Mutating a minibinder against PhnG

The target is the phosphonate C-P lyase system protein PhnG from Pseudomonadota.

Target sequence: MDLSQNEAARKHWISMLSQALPEELETAFEALAESPDYRWLRPAESGLAMVRARAGGTGQRFNLGETTMTRASILLGDTAGHGYLIGRNKRHAELAAVFDALLQQPSLQSKLLESVIQPIAERLHSNKKQQSQETDKTRVEFFTMVRGESD

Starting binder sequence: SREELLEKVLEFLRENMAFTRVKPSEEEEEDAFETKSNNPIGSGARFYKDKKGRWVLDVELNQ

Predicted starting complex, target first:
Amino acid sequence: MDLSQNEAARKHWISMLSQALPEELETAFEALAESPDYRWLRPAESGLAMVRARAGGTGQRFNLGETTMTRASILLGDTAGHGYLIGRNKRHAELAAVFDALLQQPSLQSKLLESVIQPIAERLHSNKKQQSQETDKTRVEFFTMVRGESD
Amino acid sequence: SREELLEKVLEFLRENMAFTRVKPSEEEEEDAFETKSNNPIGSGARFYKDKKGRWVLDVELNQ
């Protein structure tokens, strides 16, 4: 696997960990065969971030507002893991960082992708599919009702 | 409105919080973190701490 594909895989699991339910990560953490021995590189911290935007890659950035962010970084052996979230959930950021580091270990990567990352991805996909189907059904039923056509 | 755009940008950020470490620029106090995306709303974002110690999220919008 080249560095580009490895980087893409890591971006995927970082995104999934950020979108996880906190209980999904707590359950996965408790299911680990051994408690990971990690230390803080950057203790979990919540803070206010200024959000700036720029359209089309040109022009000056403009202030769009502010949002609360939480970040955490840990070291597991020599491997750093990072968690970044919008909001104030420090435990979530901590666990995201821990799993980021664990997933970088080749001996654990395939197992944790299957047992932790894949279920999160499937939940997110299922939610989007269900929303689309319900929206389409509601639109068709409304159109049918208005025109007086049913069955 | 500005509030509606912020909400869309925050939604984009939540779905694309795949930040990885990059070298800081001269205006940044510590390592910055970037994400890139094929999302219709935005192509990427950079999270960093500026020289005055403030947290900043710079977002590149696709419109």
């Amino acid at each position: 696997m080249d560095l580009s594909q490895n980087e893409a895989a890591r971006k995927h699991w970082i995104s999934m960990l950020s979108q996880a339910l906190p209980e999904e990560l707590e359950t996965a953490f408790e299911a680990l065969a051994e408690s990971p021995d990690y230390r803080w590189l950057r203790p979990a911290e919540s803070g206010l971030a200024m959000v700036r935007a720029r359209a089309g890659g040109t022009g000056q950035r403009f202030n769009l507002g502010e949002t609360t962010m939480t970040r955490a970084s840990i070291l597991l052996g020599d491997t750093a893991g990072h968690g970044y979230l919008i909001g104030r959930n420090k435990r979530h950021a901590e666990l995201a960082a821990v799993f980021d580091a664990l997933l970088q270990q080749p001996s654990l990567q395939s197992k944790l992708l299957e047992s932790v990352i894949q279920p999160i991805a499937e939940r997110l996909h299922s939610n989007k599919k269900q929303q689309s189907q319900e929206t389409d059904k509601t639109r068709v039923e409304f159109f049918t009702m208005v025109r007086g056509e049913s069955d | 409105s500005r509030e509606e755009l912020l909400e869309k940008v925050l939604e984009f950020l939540r779905e694309n919080m795949a930040f990885t470490r990059v070298k800081p620029s001269e205006e940044e106090e510590e390592d910055a973190f970037e994400t890139k995306s094929n999302n219709p709303i935005g192509s990427g974002a950079r999270f960093y701490k500026d020289k005055k110690g403030r947290w900043v999220l710079d977002v590149e919008l696709n419109q």

All structures and binding changes here are computed predictions, with nothing measured at the bench.

Step 1 mutates the starting binder with Asp31Glu, Phe33Glu and Lys49Arg. Predicted effect on affinity: beneficial. Binder position 33, on strand 2, trades aromatic contact with target His82 and Tyr84 for a salt bridge to target Lys11, though it also nears the like-charged target Glu7. Loop residue 31 has no steady contact either way, and residue 49 still puts a positive charge beside target Arg71. The new bridge may help, but no mutation is isolated. All three carry forward in the current lead.

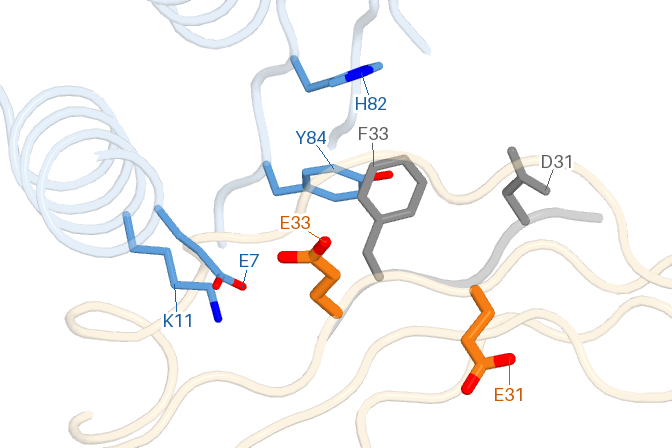
Phe33Glu and Asp31Glu with target Glu7, Lys11, His82 and Tyr84, showing old side chains in gray, new ones in orange and target residues in blue. In every panel, a dashed line is a polar contact in that particular model; the discussion ignores those that don't recur across predictions.

Step 2 tries Arg21Lys, Trp55Phe and Leu57Ile. Per the model, binding moves sharply downward from the current lead. Binder residue 21, on strand 1, stops touching target Arg42 and His82. On strand 4, the smaller ring at 55 loses target Glu45, Ser46 and Met69, while Ile57 keeps leucine's contacts. Both retain their backbone hydrogen bonds, so the contacts single out no cause.

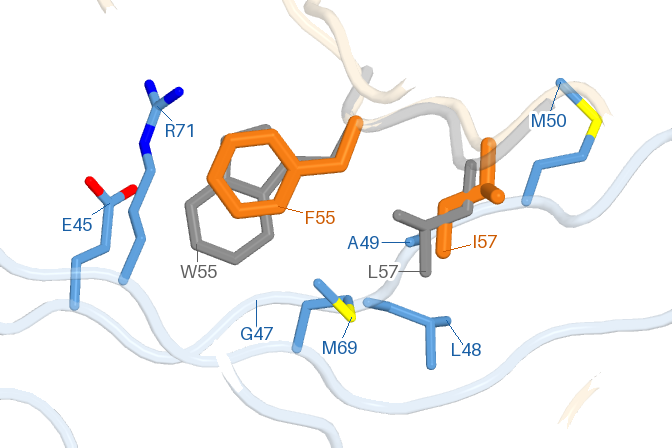
Trp55Phe and Leu57Ile with target Glu45, Gly47, Ala49, Met50, Met69 and Arg71.

With Glu15Gln, Phe47Gln and Trp55Glu in step 3, predicted affinity decreases greatly. No reliable pose emerges. In the current lead, binder Glu15 pairs with target Lys128, Phe47 on strand 3 covers target Met69 and Tyr84, and Trp55 spreads over target Gly47, Ala49 and their neighbors. Replacing both rings with polar groups plausibly strips away important nonpolar contact.

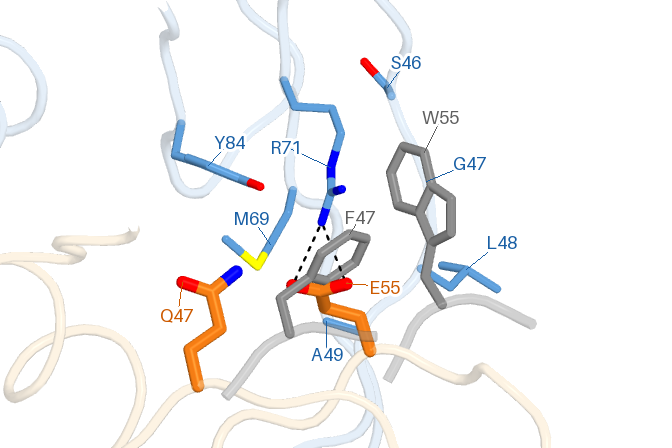
Trp55Glu and Phe47Gln with target Gly47, Ala49, Met69, Arg71 and Tyr84.

Given Asn39Ser, Gly42Ala and Trp55Phe in step 4, affinity will probably increase. Binder loop residues 39 and 42 have no steady target contact before or after. Phe55 keeps all of tryptophan's partners except target Ser46, and binder Glu33 gains salt bridges to target Arg42 and Arg71. Phenylalanine can evidently serve at 55, which shifts suspicion in step 2 toward its companion mutations. This variant becomes the current lead.

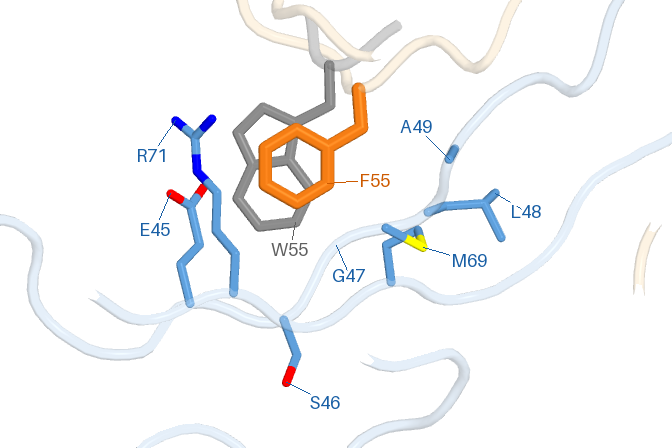
Trp55Phe with target Glu45, Ser46, Gly47, Ala49, Met69 and Arg71.

Step 5 brings Ser25Asn, Glu26Pro and Gly44Ser. Expected effect on affinity: beneficial. None of these binder positions touches the target steadily, so contacts do not explain the gain. Proline may stiffen the loop at 26, and serine generally suits a strand, here strand 3, better than glycine does. All three join the current lead.

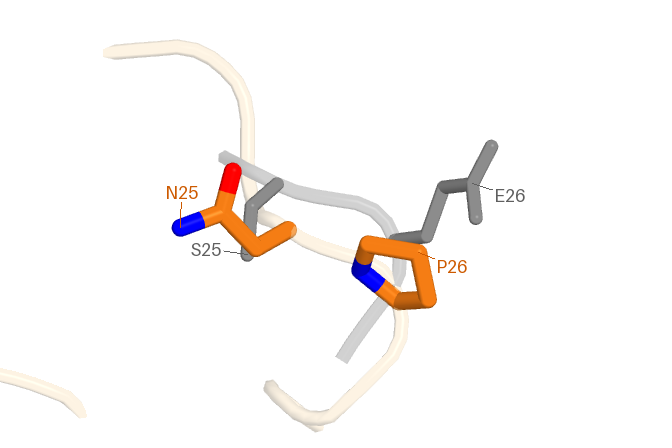
Ser25Asn and Glu26Pro, with no target residue near enough to draw.

After Ser37Ala, Arg49Met and Val59Asn in step 6, modelled binding falls far below the current lead's. The complex cannot be placed with confidence. Binder Ser37 only grazed target Lys11, but Arg49 had a salt bridge to target Glu45, which methionine cannot make. Val59 on strand 4 hydrogen-bonded through its backbone to target Arg52 and Arg54. Asparagine favors strands less than valine and may unsettle that pairing.

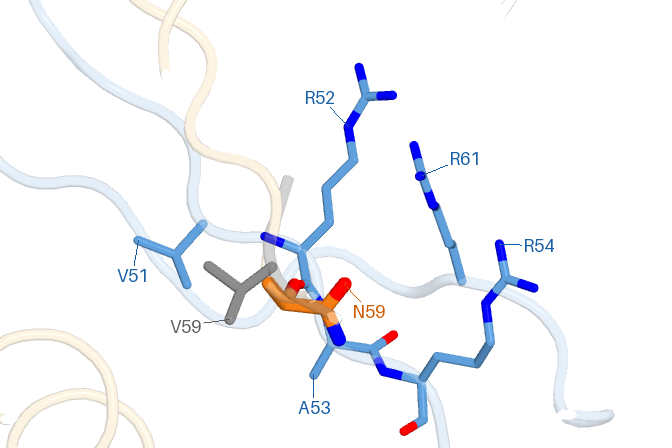
Val59Asn with target Val51, Arg52, Ala53, Arg54 and Arg61.

The Asn16Ser, Arg54Tyr and Val59Asp variant of step 7 shows a large decrease in predicted affinity. Again the pose is uncertain. Binder Asn16 and Arg54 made only glancing contacts, which points tentatively to position 59. Aspartate, like asparagine, is a poor strand former, and the nearby target arginines do not appear to compensate.

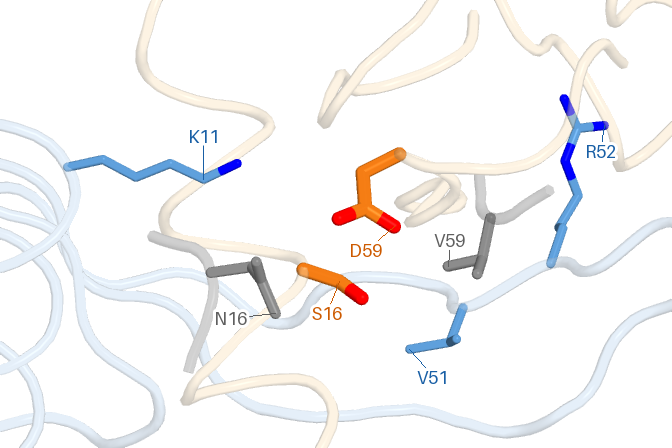
Val59Asp and Asn16Ser laid onto the current lead's pose, with target Lys11, Val51 and Arg52.

With Leu10Phe, Glu33Gln and Ser37Thr in step 8, affinity will probably decrease. On the binder's helix, Phe10 still meets target Thr67 but loses Ile86, perhaps because a rigid ring fits less well than leucine. Neutral Gln33 stays against target Tyr84 but exchanges the salt bridges to target Arg42 and Arg71 for a hydrogen bond to Arg71. Thr37 loses a faint touch on target Lys11. The cost cannot be assigned to any one mutation.

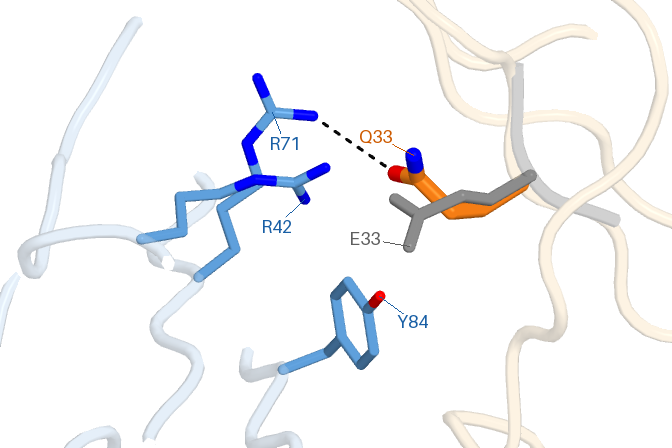
Glu33Gln with target Arg42, Arg71 and Tyr84.

Step 9 combines Glu33Phe, Lys36His and Asp50Thr. Effect on affinity: essentially none expected. Binder Phe33 merely brushes target Arg42, Arg71 and Tyr84, His36 loses a backbone hydrogen bond to target Lys11, and residue 50 remains out of contact. New salt bridges, from binder Glu31 to target Arg42 and from binder Arg54 to target Glu66, may offset the losses. Glutamate at 33 thus looks dispensable in some settings. The current lead stays.

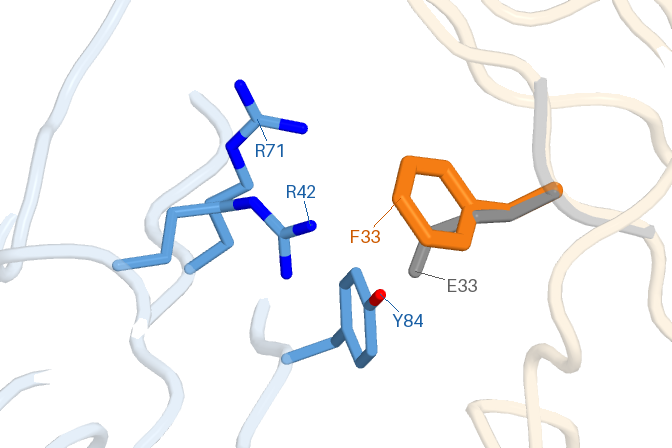
Glu33Phe with target Arg42, Arg71 and Tyr84.

Following Val22Glu, Glu27Asp and Glu33Phe in step 10, the model moves binding downward. Binder Phe33 now rests on target His82 and Tyr84 in place of glutamate's salt bridges, and binder Leu10 loses target Ile86. Residues 22 and 27 have no steady target contact. Since Glu33Phe was tolerated in step 9, its companions may matter, perhaps through Val22Glu weakening strand 1.

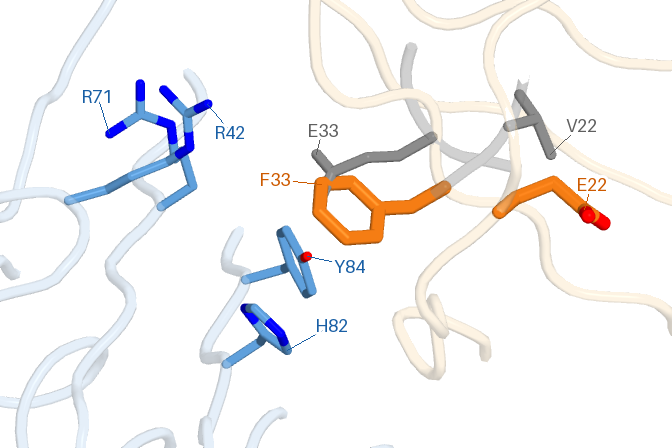
Glu33Phe and Val22Glu with target Arg42, Arg71, His82 and Tyr84.

In step 11, Leu5Ile, Glu33Met and Leu57Arg greatly decrease computed affinity. No dependable pose remains. Binder Leu5 lay against target Phe62 and Leu64, and methionine cannot replace Glu33's salt bridges. The likeliest trouble is at 57, where leucine nestled among target Ala49, Val51 and Met69. Arginine would push a charge into that nonpolar patch.

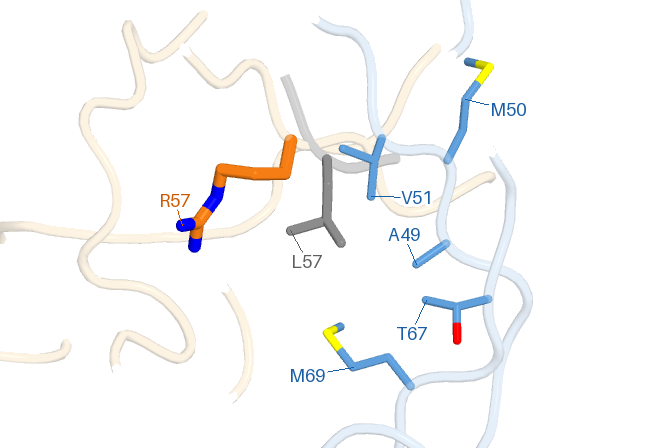
Leu57Arg with target Ala49, Met50, Val51, Thr67 and Met69.

Under Phe47Trp, Phe55Leu and Asp58Ser in step 12, affinity is likely to decrease. Binder Trp47 keeps the same partners, target Met69, Arg71 and Tyr84. Leu55 holds its backbone bond to target Met50 and its contact with Ala49, but no longer reaches target Glu45, Gly47 or Arg71. Ser58 replaces salt bridges to target Arg52 and Arg61 with a hydrogen bond to Arg61. Less coverage and weaker charge pairing could both contribute.

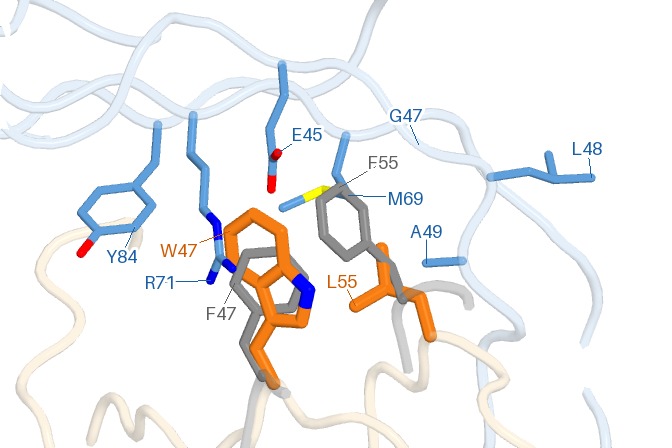
Phe55Leu and Phe47Trp with target Glu45, Gly47, Ala49, Met69, Arg71 and Tyr84.

Step 13 introduces Glu30Arg, Leu57Lys and Glu60Lys. Predicted effect on affinity: strongly detrimental. The model finds no convincing pose. Binder Glu30 paired with target Arg71, and Glu60 with target Arg54 and Arg61, so both reversals would turn attraction into repulsion. Lys57 also brings charge to the nonpolar patch, as arginine did in step 11.

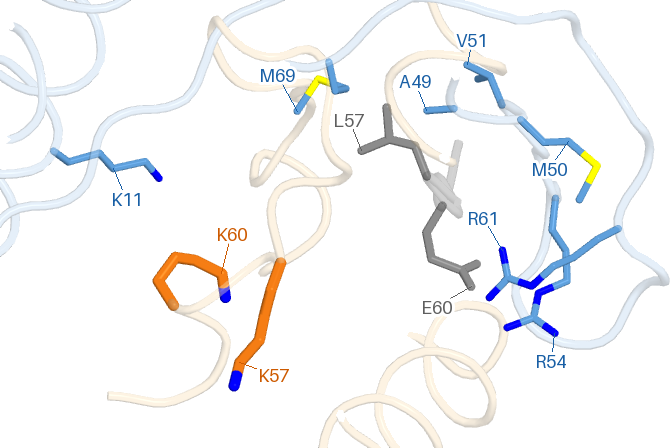
Leu57Lys and Glu60Lys laid onto the current lead's pose, with target Ala49, Val51, Arg54, Arg61 and Met69.

With Arg2Trp, Glu15Gln and Phe19Ile in step 14, modelled binding moves steeply downward. At the start of the binder's helix, Trp2 still touches target Leu64 but lacks arginine's hydrogen bond to its backbone. Gln15 loses the salt bridge to target Lys128. Loop residue Ile19 keeps target Tyr84 and adds His82, while nearby binder Met17 and Ala18 lose target Ile86 and Ile14, respectively. The damage may be spread across helix and loop.

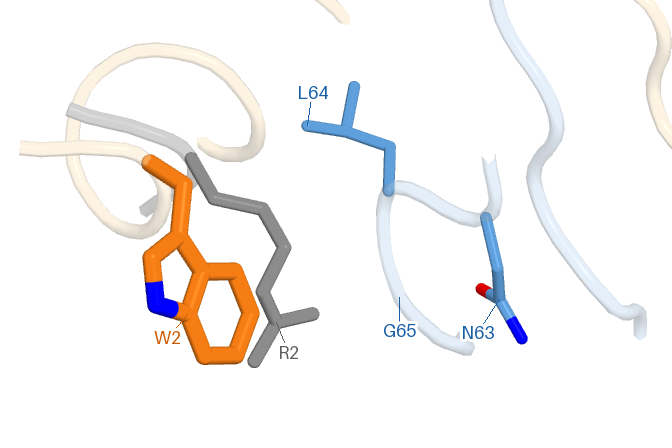
Arg2Trp with target Asn63, Leu64 and Gly65.

For Leu10Asn, Glu15Val and Phe47Arg in step 15, predicted affinity is greatly decreased. The binder has no trustworthy placement. Asn10 would set a polar group against target Ile86, and Val15 cannot pair with target Lys128. Arg47 replaces the ring covering target Met69 and Tyr84 with a positive charge beside target Arg71. Any of these could be costly.

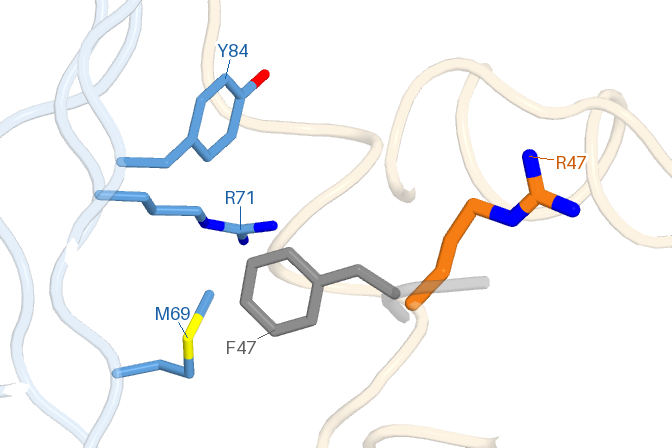
Phe47Arg laid onto the current lead's pose, with target Met69, Arg71 and Tyr84.

Given Arg2Asn, Phe19Met and Glu60Tyr in step 16, affinity will probably decrease. Binder Asn2, like tryptophan, touches target Leu64 without the hydrogen bond, and Met19 preserves contact with target Tyr84. Tyr60 leans on target Arg54 but forfeits the salt bridges to Arg54 and Arg61. A new bridge from binder Glu27 to target Arg61 does not seem to repay these polar losses.

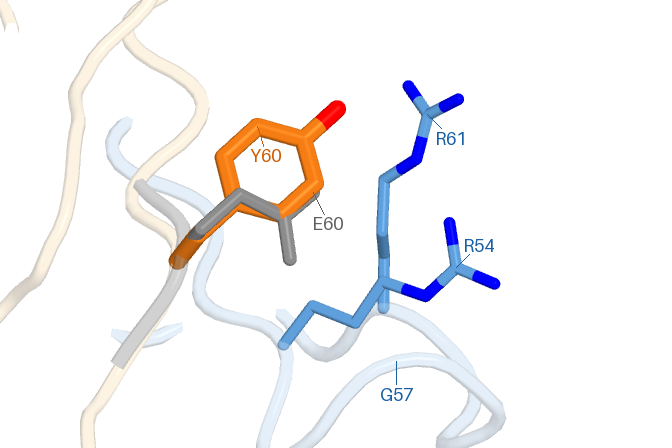
Glu60Tyr with target Arg54, Gly57 and Arg61.

Step 17 makes Met17Gln, Arg54Trp and Asp58Glu. Computed effect on affinity: strongly detrimental. In the binder's loop, Gln17 gains a hydrogen bond to the backbone of target Ile86 but gives up methionine's packing against target Met69, Tyr84 and Ile86. Trp54 has no steady contact where arginine had little. The longer Glu58 keeps target Arg61 but loses Arg52. Both nonpolar fit at 17 and side-chain length at 58 may matter.

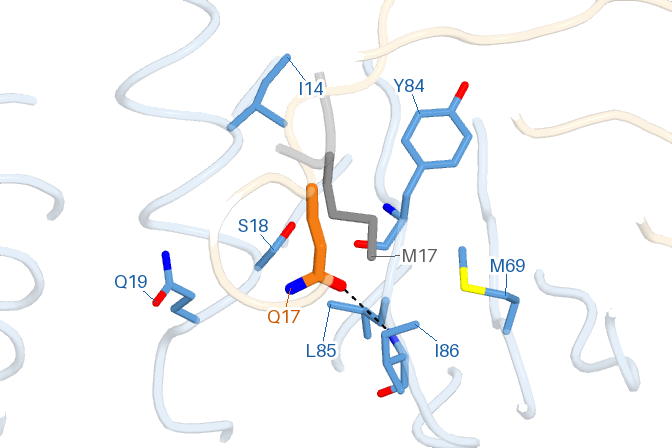
Met17Gln with target Ser18, Met69, Tyr84, Leu85 and Ile86.

After Leu6Met, Phe47Gln and Phe55Leu in step 18, predicted binding drops far below the current lead's. The pose shifts. Binder Met6 keeps target Val51, Leu64 and Gly65 and adds Glu66. Gln47, however, scarcely reaches target Met69, Arg71 and Tyr84, and Leu55 loses target Glu45 and Gly47. As in step 3, removing both rings may leave the binder poorly seated.

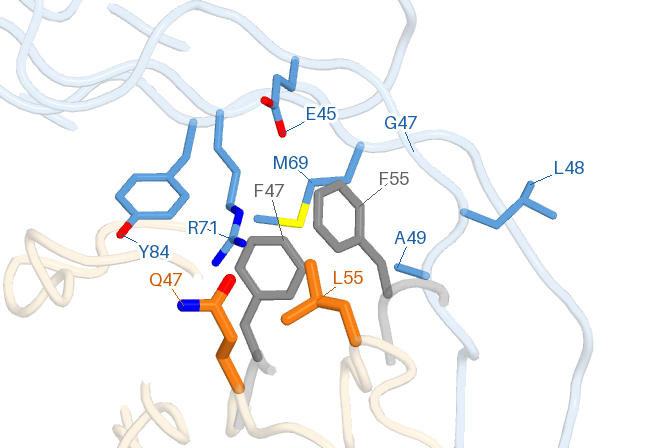
Phe55Leu and Phe47Gln with target Glu45, Gly47, Ala49, Met69, Arg71 and Tyr84.

The best design overall is the lead from step 5, predicted to bind far better than the start and modelled with a confident interface. It carries Ser25Asn, Glu26Pro, Asp31Glu, Phe33Glu, Asn39Ser, Gly42Ala, Gly44Ser, Lys49Arg and Trp55Phe.

Final binder sequence: SREELLEKVLEFLRENMAFTRVKPNPEEEEEAEETKSNSPIASSARFYRDKKGRFVLDVELNQ

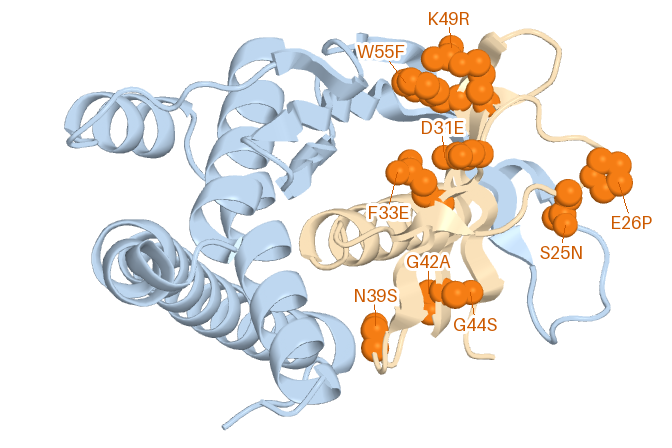
The final complex, with the target pale blue, the binder pale orange and the side chains that differ from the start as orange spheres.

Because mutations always come in groups, the preferences at single positions are inferences. The predictions favor a binder whose strand 4 pairs backbone to backbone with target Met50, Arg52 and Arg54. That strand seems to want an aromatic ring at 55, leucine at 57 against target Ala49, Val51 and Met69, and a strand-forming valine at 59. Binder Phe47 and Met17 cover target Met69 and Tyr84, while the helix leucines at 5, 6 and 10 meet the nonpolar surface of target Val51, Phe62, Leu64 and Ile86.

Around this core, the predictions favor acids facing the target's positive charges: binder Asp58 and Glu60 toward target Arg52, Arg54 and Arg61, Glu15 toward target Lys128, and, less strictly, Glu30 and Glu33 toward target Arg71 and Arg42. Binder Arg2 adds a hydrogen bond to the backbone of target Leu64. The predictions disfavor charge at 57, poor strand formers at 59, loss of the rings at 47 and 55, polar residues at 10 and 17, and positive charges in place of the acids. Positions away from the interface are also worth varying, since changes there alone can improve predicted binding.